# Fitting an antibody to a carboxymuconolactone decarboxylase family protein

The starting design is an antibody Fv that sits against a mostly helical surface of its target, a carboxymuconolactone decarboxylase family protein from Roseovarius indicus. Every structure and every effect on binding described here comes from computation, not experiment.

Target sequence: MSEKHDAGMAVRRRVLGEAHVDRAEAAKTPLDAPFQEMITEGAWGTVWASDAISLRERSMLTLALLAATGNFEEIPMHIRATARTGASARDVAEAFQHVAV

Starting design: VH: QVQLQQSRAELARPGASVKMSCKASGYKFLRYSIQWVKQRPGQALEWIGYILAHNNESKNNQKFKDKATLTADKSSSTAYMQLSSLTSDDSAVYYCARHDSKNSYWGQGTTLTVSS VL: DIVLTQSPAILSVTPGDSVSLSCRASQSVEDELHWYQQRSHESPRLLITYANKLASGIPSRFSGNGSGTDFTLNINSVETEDFGMYFCQQSFSIIQTFGGGTKLEIK

A model of the two together, with the target as the first chain:
């Protein structure tokens, strides 16, 4: 596995929690494993692993994008992740207000 | 076998700094964070923070924000903690740990004694 | 910080007794509550993860229950190797915390 994959996994554990990551890894199938590897490297190992903006800011952006694109099923997971990323309830509300305008 | 090997006991003077190490083996070092914990004699465990080795990103409890600096060297699979401006309150055993959802792997602890 | 309050502070028992140790969180931590054992001069050892899951290699006389704010560690038929300190830890927040501990000592 690449360094980018490994870094992505470490970040993913910090943002989503150990149990979530372990369940997701155990649930991979041969059919979806290549996609999951791409997401781990791309989303987690590239975007989330960058320190250009804070984890708090990334949570706010992610929630706004999920809402704006209609990917509502992912929103609860990322709301729970705010406990680790440091985005407050007010931060989340402000992000969603941006989507509404 | 996952192992965390910590550096030997340190003796330091008030006002000095010390840097202790935690060498990891038996797993993909970049794949997991390393967490640090303090324990004064006869006292509870105190969570200090974690370090992500790929970019040296860390997050500390506010109590340790200006006390502990967490770093890692991915080429040697080693995490470091530097304690600055030492006082007698810093005398403790310090542990490094790596967790997943079913297991917890701890170093043997590094004892720091700060005396005048 | 999420405060974890453990009680009792000290629990004196005879080997063979069954005991329960309490951990109360200042706010909900869902199921992200973990229990550790620490014998004298040793590193902590994970007993229970995620409130009620037995960690690898831990005897079945240990069990955990609870969710939200109230959690219990149970030790069925205490053995001499069980004396020592017990700590709870939450991983719900990015800033994790430990409880103050319960000392399990021989009566």
């Amino acid at each position: 596995m690449s360094e980018k994959h490994d870094a992505g996994m470490a970040v993913r554990r910090r943002v989503l929690g150990e149990a979530h990551v372990d369940r997701a890894e155990a649930a991979k199938t041969p059919l979806d494993a290549p996609f999951q590897e791409m997401i781990t490297e791309g989303a987690w190992g590239t975007v989330w692993a960058s320190d250009a903006i804070s984890l708090r800011e990334r949570s706010m952006l992610t929630l706004a994008l999920l809402a704006a694109t209609g990917n509502f099923e992912e929103i609860p997971m990322h709301i729970r992740a705010t406990a680790r990323t440091g985005a407050s309830a007010r931060d989340v509300a402000e992000a969603f207000q941006h989507v509404a305008v | 076998q996952v192992q965390l090997q910590q550096s030997r006991a340190e003796l330091a003077r008030p006002g000095a700094s010390v840097k202790m190490s935690c060498k990891a083996s038996g797993y993909k070092f970049l794949r997991y964070s390393i967490q640090w914990v303090k324990q004064r004699p006869g006292q509870a465990l105190e969570w200090i923070g974690y370090i992500l080795a790929h970019n040296n990103e860390s997050k500390n409890n506010q109590k340790f924000k200006d006390k502990a600096t967490l770093t890692a060297d991915k080429s040697s699979s080693t995490a470091y903690m530097q304690l600055s401006s030492l006082t007698s309150d810093d005398s403790a055993v310090y542990y490094c740990a790596r967790h997943d959802s079913k297991n917890s792997y701890w170093g043997q602890g590094t004892t720091l004694t700060v005396s005048s | 910080d999420i405060v974890l309050t453990q009680s009792p502070a000290i629990l004196s028992v005879t080997p063979g007794d069954s005991v329960s140790l309490s951990c109360r969180a200042s706010q909900s931590v869902e199921d992200e509550l973990h229990w550790y054992q620490q014998r004298s001069h040793e590193s902590p050892r994970l007993l229970i993860t995620y409130a009620n899951k037995l960690a690898s290699g831990i005897p079945s006389r240990f069990s955990g229950n609870g969710s939200g704010t109230d959690f219990t560690l149970n030790i069925n038929s205490v053995e001499t190797e069980d004396f020592g300190m017990y700590f709870c830890q939450q991983s719900f927040s990015i800033i994790q915390t430990f409880g103050g501990g319960t000392k399990l000592e021989i009566k």

The prefixes H: and L: mark the antibody's heavy and light chains, each numbered sequentially. Residues without a prefix belong to the target.

CDR-H1 lies along a target helix, where H:Arg31 forms a salt bridge with Asp6 and H:Tyr32 rests on Arg13. H:Ser33, H:Tyr50 and H:Leu52 gather around Arg14, while H:Ser101 in CDR-H3 hydrogen bonds to Asp22. The light chain holds another patch at Ala83 and Arg84. Each round makes replacements in the parent sequence, meaning the best design so far.

## Round 1: H:L30Y

With H:L30Y, predicted binding is much weaker. H:Leu30 in CDR-H1 lies against Glu3 and Asp6. The larger tyrosine may be awkward there, but the variant cannot be placed reliably on the target, so there are no new contacts to interpret. The leucine stays.

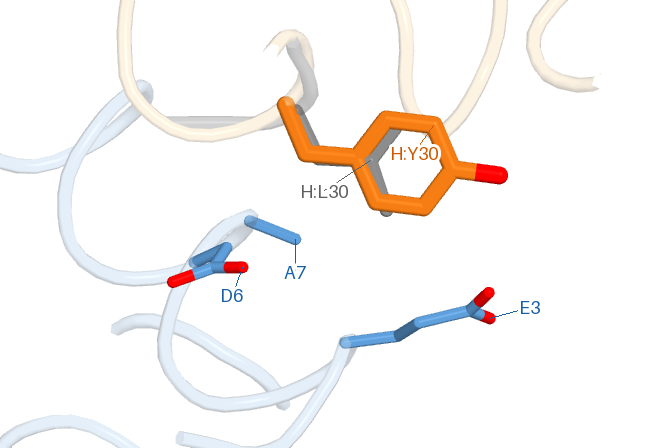
H:L30Y near Glu3, Asp6 and Ala7, with the old side chain in gray, the new one in orange and target residues in blue. Here and below, any dashes link polar atoms that lie close in one sampled model; the text counts only contacts that most of the models share.

## Round 2: H:L52E + H:H54M + L:I94E

Combining H:L52E + H:H54M + L:I94E makes predicted binding far weaker. In the parent sequence, H:Leu52 covers Ala10 and Arg14, H:His54 meets Ala7 and hydrogen bonds to the Ala49 backbone, and L:Ile94 contacts Ala83 and Arg84. The variant has no dependable bound structure, and no single replacement can be blamed. The set is dropped.

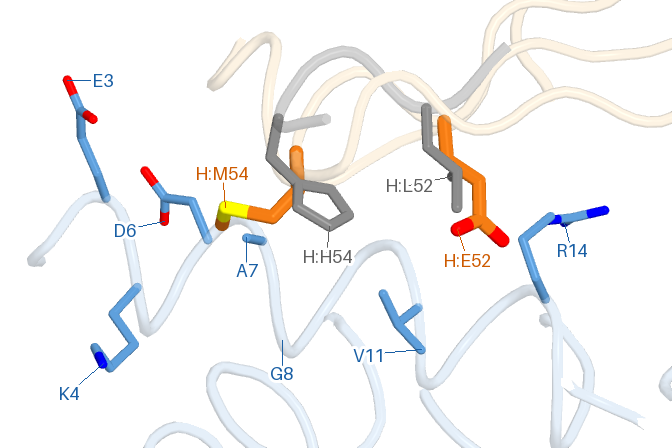
H:H54M and H:L52E laid onto the earlier design's pose, near Ala7, Val11 and Arg14.

## Round 3: H:E57Q

H:E57Q gives stronger predicted binding. H:Glu57 in CDR-H2 only grazes Leu55, and the glutamine also brushes Ala49 and Asp51. These faint contacts explain little, though removing a negative charge near Asp51 plausibly eases repulsion. The replacement joins the parent sequence.

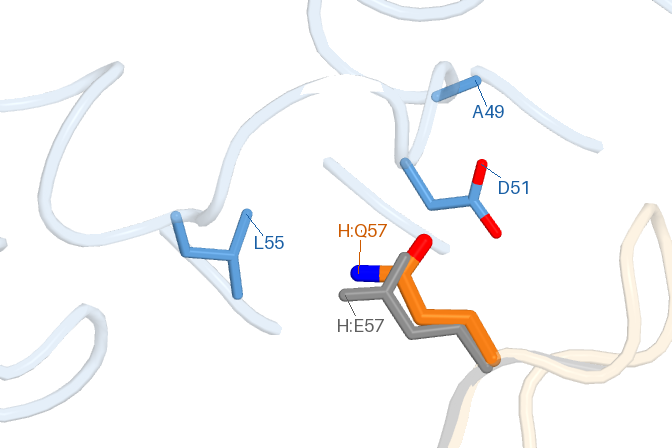
H:E57Q with Ala49, Asp51 and Leu55.

## Round 4: H:L30Y

Repeated on the new parent sequence, H:L30Y weakens predicted binding. This time the tyrosine can be placed, and it meets Glu3 and Asp6 as the leucine does. H:Lys28 gains contact with Asp6, and L:Ile94 with Thr85, so the contacts do not account for the loss. Leucine is preferred in both backgrounds and is retained.

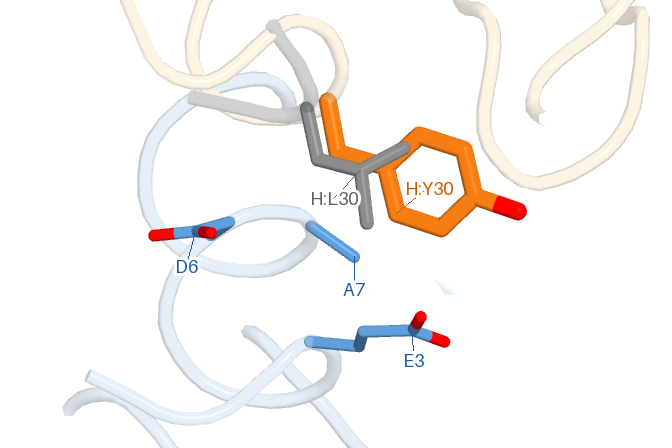
H:L30Y beside Glu3, Asp6 and Ala7.

## Round 5: H:K28R + H:R31K + H:N55F

After H:K28R + H:R31K + H:N55F, predicted binding is about the same. The salt bridge to Asp6 moves within CDR-H1: H:Lys31 lacks it, while H:Arg28 picks it up and also hydrogen bonds to the Met1 backbone.

In CDR-H2, H:Phe55 trades the asparagine's hydrogen bond to Ala49 for nonpolar contact with Ala7, Val11 and Ala49. H:Gln57 now bonds to the Ala49 backbone in place of H:His54, and L:Ile94 loses its backbone bond to Ala83. Gains and losses seem to cancel, and the parent sequence stands.

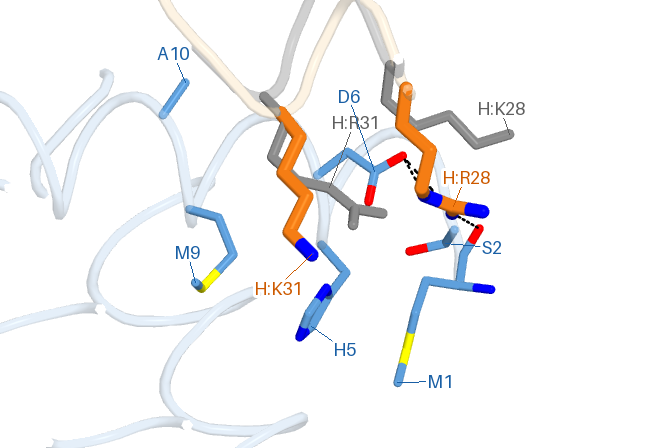
H:R31K and H:K28R near Met1, Asp6, Met9 and Ala10.

## Round 6: H:S33Y + H:H99N + L:I94Y

H:S33Y + H:H99N + L:I94Y leaves predicted binding essentially unchanged. Where H:Ser33 hydrogen bonds to Arg14, tyrosine lies against Arg13 and Arg14 and bonds to Glu18, while H:Leu52 shifts from Arg14 to Val11. L:Tyr94 keeps the isoleucine's contacts and adds Gly86 and a hydrogen bond with Arg14. H:Asn99, like the histidine, only skims Glu18. The larger side chains touch more of the target without a net benefit, and nothing is kept.

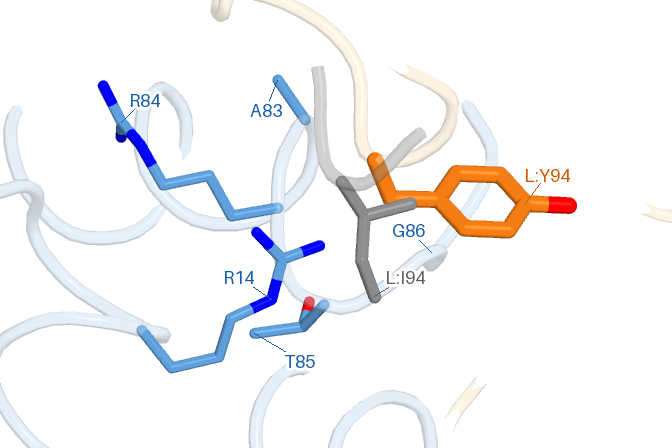
L:I94Y among Arg14, Ala83, Arg84 and Gly86.

## Round 7: L:I94E

With L:I94E alone, predicted binding is stronger. This CDR-L3 position keeps its backbone hydrogen bond to Ala83 and still leans on Arg84, while H:Ser33 loses its bond to Arg14. No new salt bridge appears, but a negative side chain beside Arg84 may offer an attraction that isoleucine and tyrosine cannot. The glutamate is carried forward. Its success casts suspicion on the heavy chain replacements in round 2, although the parent sequence there is different.

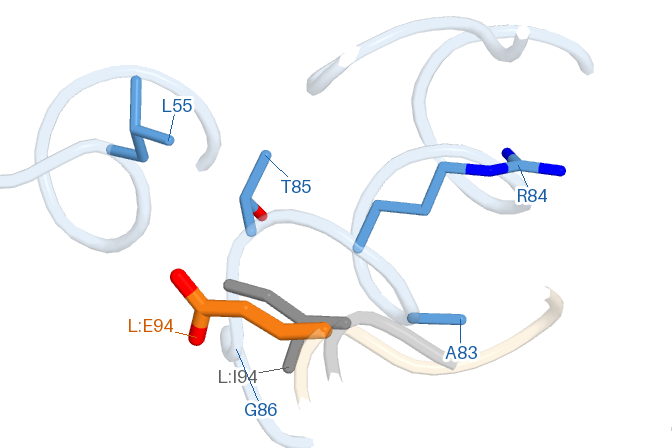
L:I94E with Ala83, Arg84, Thr85 and Gly86.

## Round 8: H:D100T

H:D100T makes no real difference to predicted binding. H:Asp100 in CDR-H3 sits close to the similarly charged Asp22, whereas neutral threonine makes only glancing contact with Arg13, Glu18 and Asp22. H:Leu30 also slips off Asp6. The apparent repulsion may cost little, or its relief may be offset. The aspartate remains.

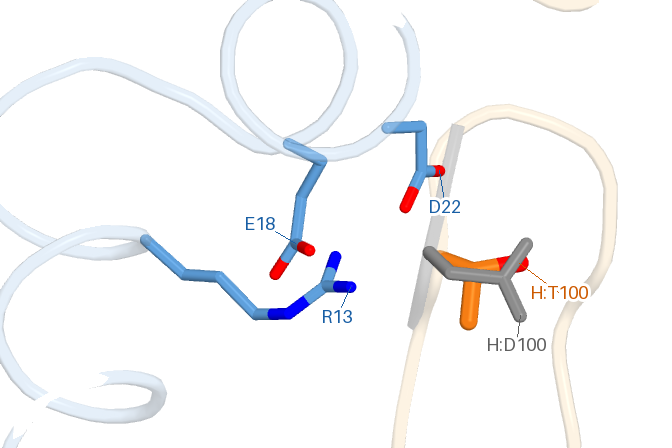
H:D100T near Arg13, Glu18 and Asp22.

## Round 9: L:Q96E

Under L:Q96E, predicted binding holds level. L:Gln96 in CDR-L3 hardly reaches Arg14, while glutamate forms a salt bridge with it, and H:Gln57 settles against Asp51. Charged groups shed water when they pair, a cost that may cancel the attraction here. The replacement is not adopted in this round.

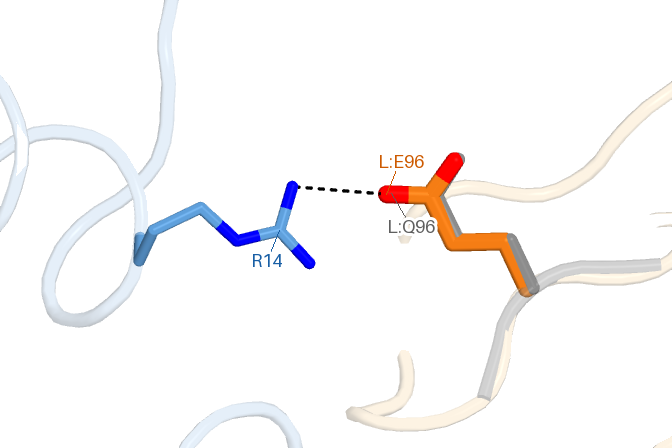
L:Q96E beside Arg14.

## Round 10: H:H54F + H:D100T + L:S93T

The combination H:H54F + H:D100T + L:S93T yields weaker predicted binding. H:Phe54 still touches Ala7, but it has no ring nitrogen to bond to the Ala49 backbone and no longer rests on that residue. H:Thr100 and L:Thr93 contact the target only lightly, and H:Leu30 again loses Asp6. Since H:D100T alone is neutral, the phenylalanine is a reasonable suspect, though it is not isolated. All three are discarded.

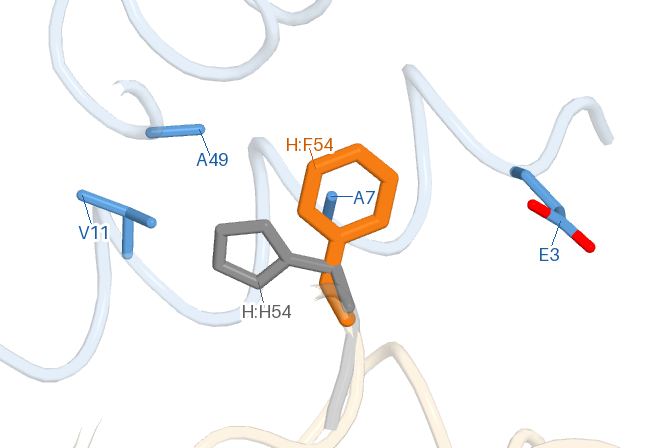
H:H54F with Glu3, Ala7, Val11 and Ala49.

## Round 11: L:D31E

With L:D31E, predicted binding stays about where it is. Neither acidic side chain at this CDR-L1 position makes lasting contact with the target, so the extra length has little to act on. H:Ser33 regains its hydrogen bond to Arg14 without evident benefit, and the parent sequence is unchanged.

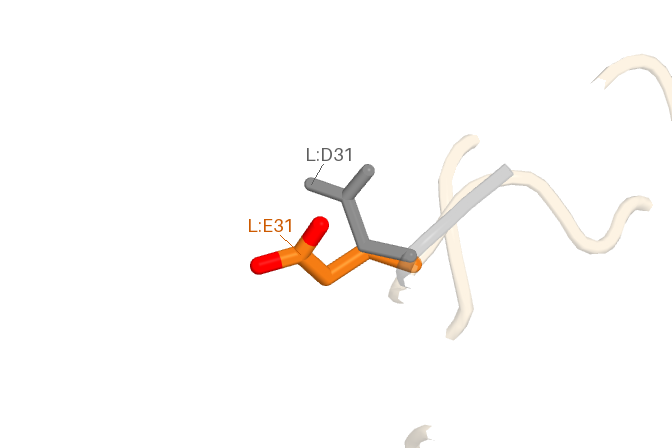
L:D31E, with no target residue close enough to be drawn.

## Round 12: L:S93T

On its own, L:S93T has no appreciable effect on predicted binding. Serine and threonine both sit at the fringe of Ala83 and Arg84, where the added methyl group finds no new partner. The serine stays. Two of the round 10 replacements are now neutral individually, which points further toward H:H54F or an effect of the combination.

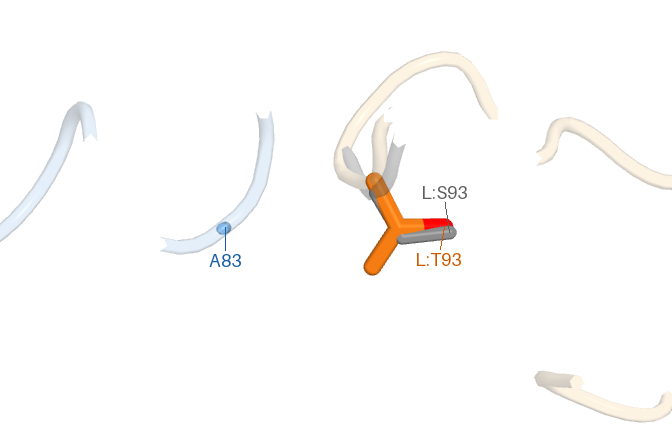
L:S93T next to Ala83.

## Round 13: H:S33E + L:S91T + L:Q96E

Together, H:S33E + L:S91T + L:Q96E strengthen predicted binding. H:Ser33 and L:Gln96 scarcely engage Arg14 in the parent sequence, but both glutamates form salt bridges with it, one from each chain. H:Leu52 gives up its contact with that arginine, and L:Thr91 grazes Arg84 just as the serine does.

Arginine's broad guanidinium group can serve two carboxylates at once, making the paired bridges a likely explanation. L:Q96E alone is not enough, however, and the other two replacements are never tried separately, so the credit belongs to the set. All three enter the parent sequence.

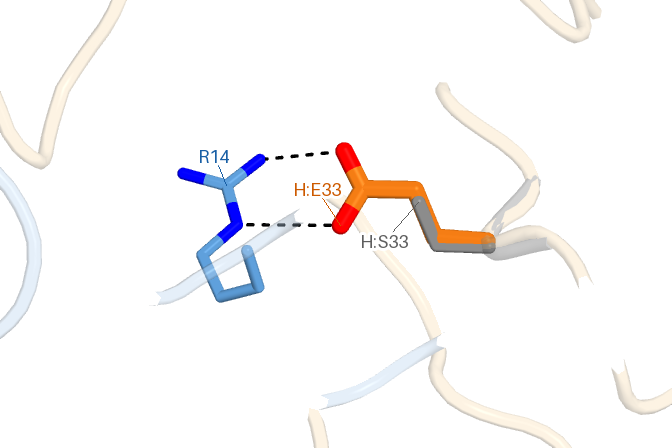
H:S33E beside Arg14.

## Round 14: H:N55Q

H:N55Q leaves predicted binding much as before. H:Asn55 hydrogen bonds to the Ala49 backbone, and the longer glutamine reaches the Asp51 backbone instead. H:His54 loses its own bond to Ala49, while H:Leu52 picks up Val11 and L:Glu94 picks up Gly86. This looks like an even exchange, and the asparagine is kept.

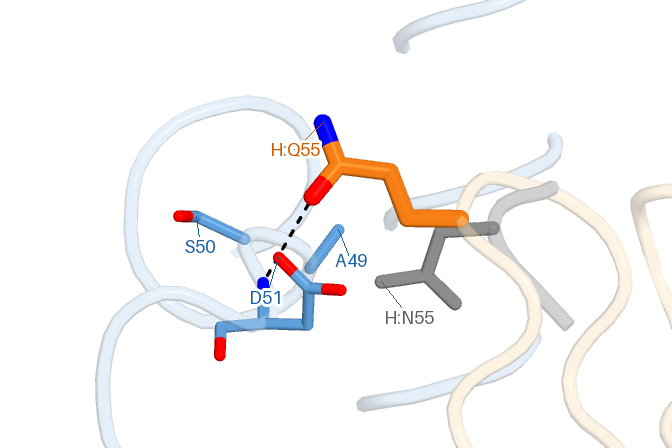
H:N55Q near Ala49, Ser50 and Asp51.

## Round 15: H:Y50K

With H:Y50K, predicted binding is weaker. H:Tyr50 in CDR-H2 rests against Arg14. Lysine does too, but it puts a positive charge beside the arginine, and the salt bridge from L:Glu96 disappears. H:Glu33 and H:Leu52 gain packing contacts, which apparently cannot make up for the disturbed charge balance. The tyrosine stays.

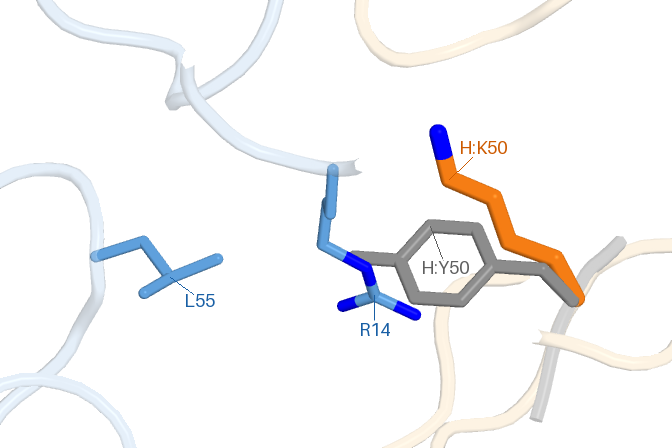
H:Y50K with Arg14 and Leu55.

## The final design: H:S33E + H:E57Q + L:S91T + L:I94E + L:Q96E

The best design is the one from round 13, which also carries the replacements from rounds 3 and 7. Its predicted binding is much stronger than the starting design's, although the interface is modelled with only moderate confidence.

Final sequence: VH: QVQLQQSRAELARPGASVKMSCKASGYKFLRYEIQWVKQRPGQALEWIGYILAHNNQSKNNQKFKDKATLTADKSSSTAYMQLSSLTSDDSAVYYCARHDSKNSYWGQGTTLTVSS VL: DIVLTQSPAILSVTPGDSVSLSCRASQSVEDELHWYQQRSHESPRLLITYANKLASGIPSRFSGNGSGTDFTLNINSVETEDFGMYFCQQTFSEIETFGGGTKLEIK

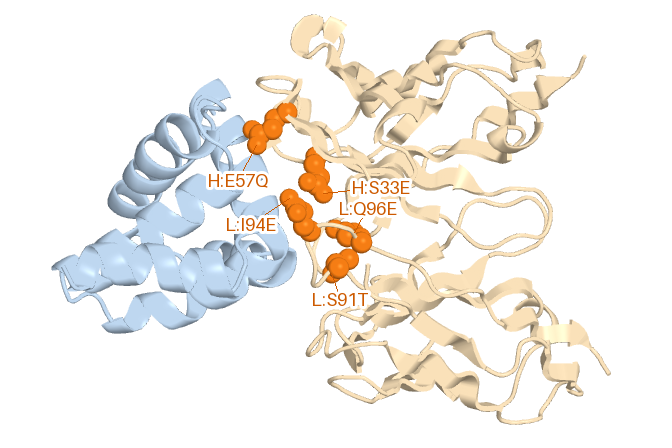
The whole final complex, with the target in pale blue, the binder in pale orange and side chains that differ from the start as orange spheres.

## What this target wants from a binder

The predictions favor acidic side chains around Arg14 and Arg84. Arg14 is best served by H:Glu33 and L:Glu96 together, introduced alongside L:Thr91, with the neutral aromatic H:Tyr50 next to it. Arg84 takes a salt bridge from L:Glu32 and has L:Glu94 as a neighbor. Near Asp51 the preference reverses, and neutral H:Gln57 does better than glutamate.

The rest of the modelled interface relies on positive H:Arg31 and H:Lys74 pairing with Asp6 and Glu3, and on nonpolar packing from H:Leu30, H:Leu52 and L:Phe92. Hydrogen bonds run from H:His54 and H:Asn55 to Ala49, from H:Tyr32 to Arg13, from H:Ser101 to Asp22 and from L:Tyr50 to Ala19.

The predictions argue against tyrosine in place of H:Leu30 and lysine in place of H:Tyr50. More tentatively, they discourage a nonpolar replacement for H:His54 or an acidic one for H:Leu52, each tried only in combinations. Extra bulk or a lone new salt bridge does not reliably help, so the favored approach is to match the charge of each target patch while preserving the packing around it.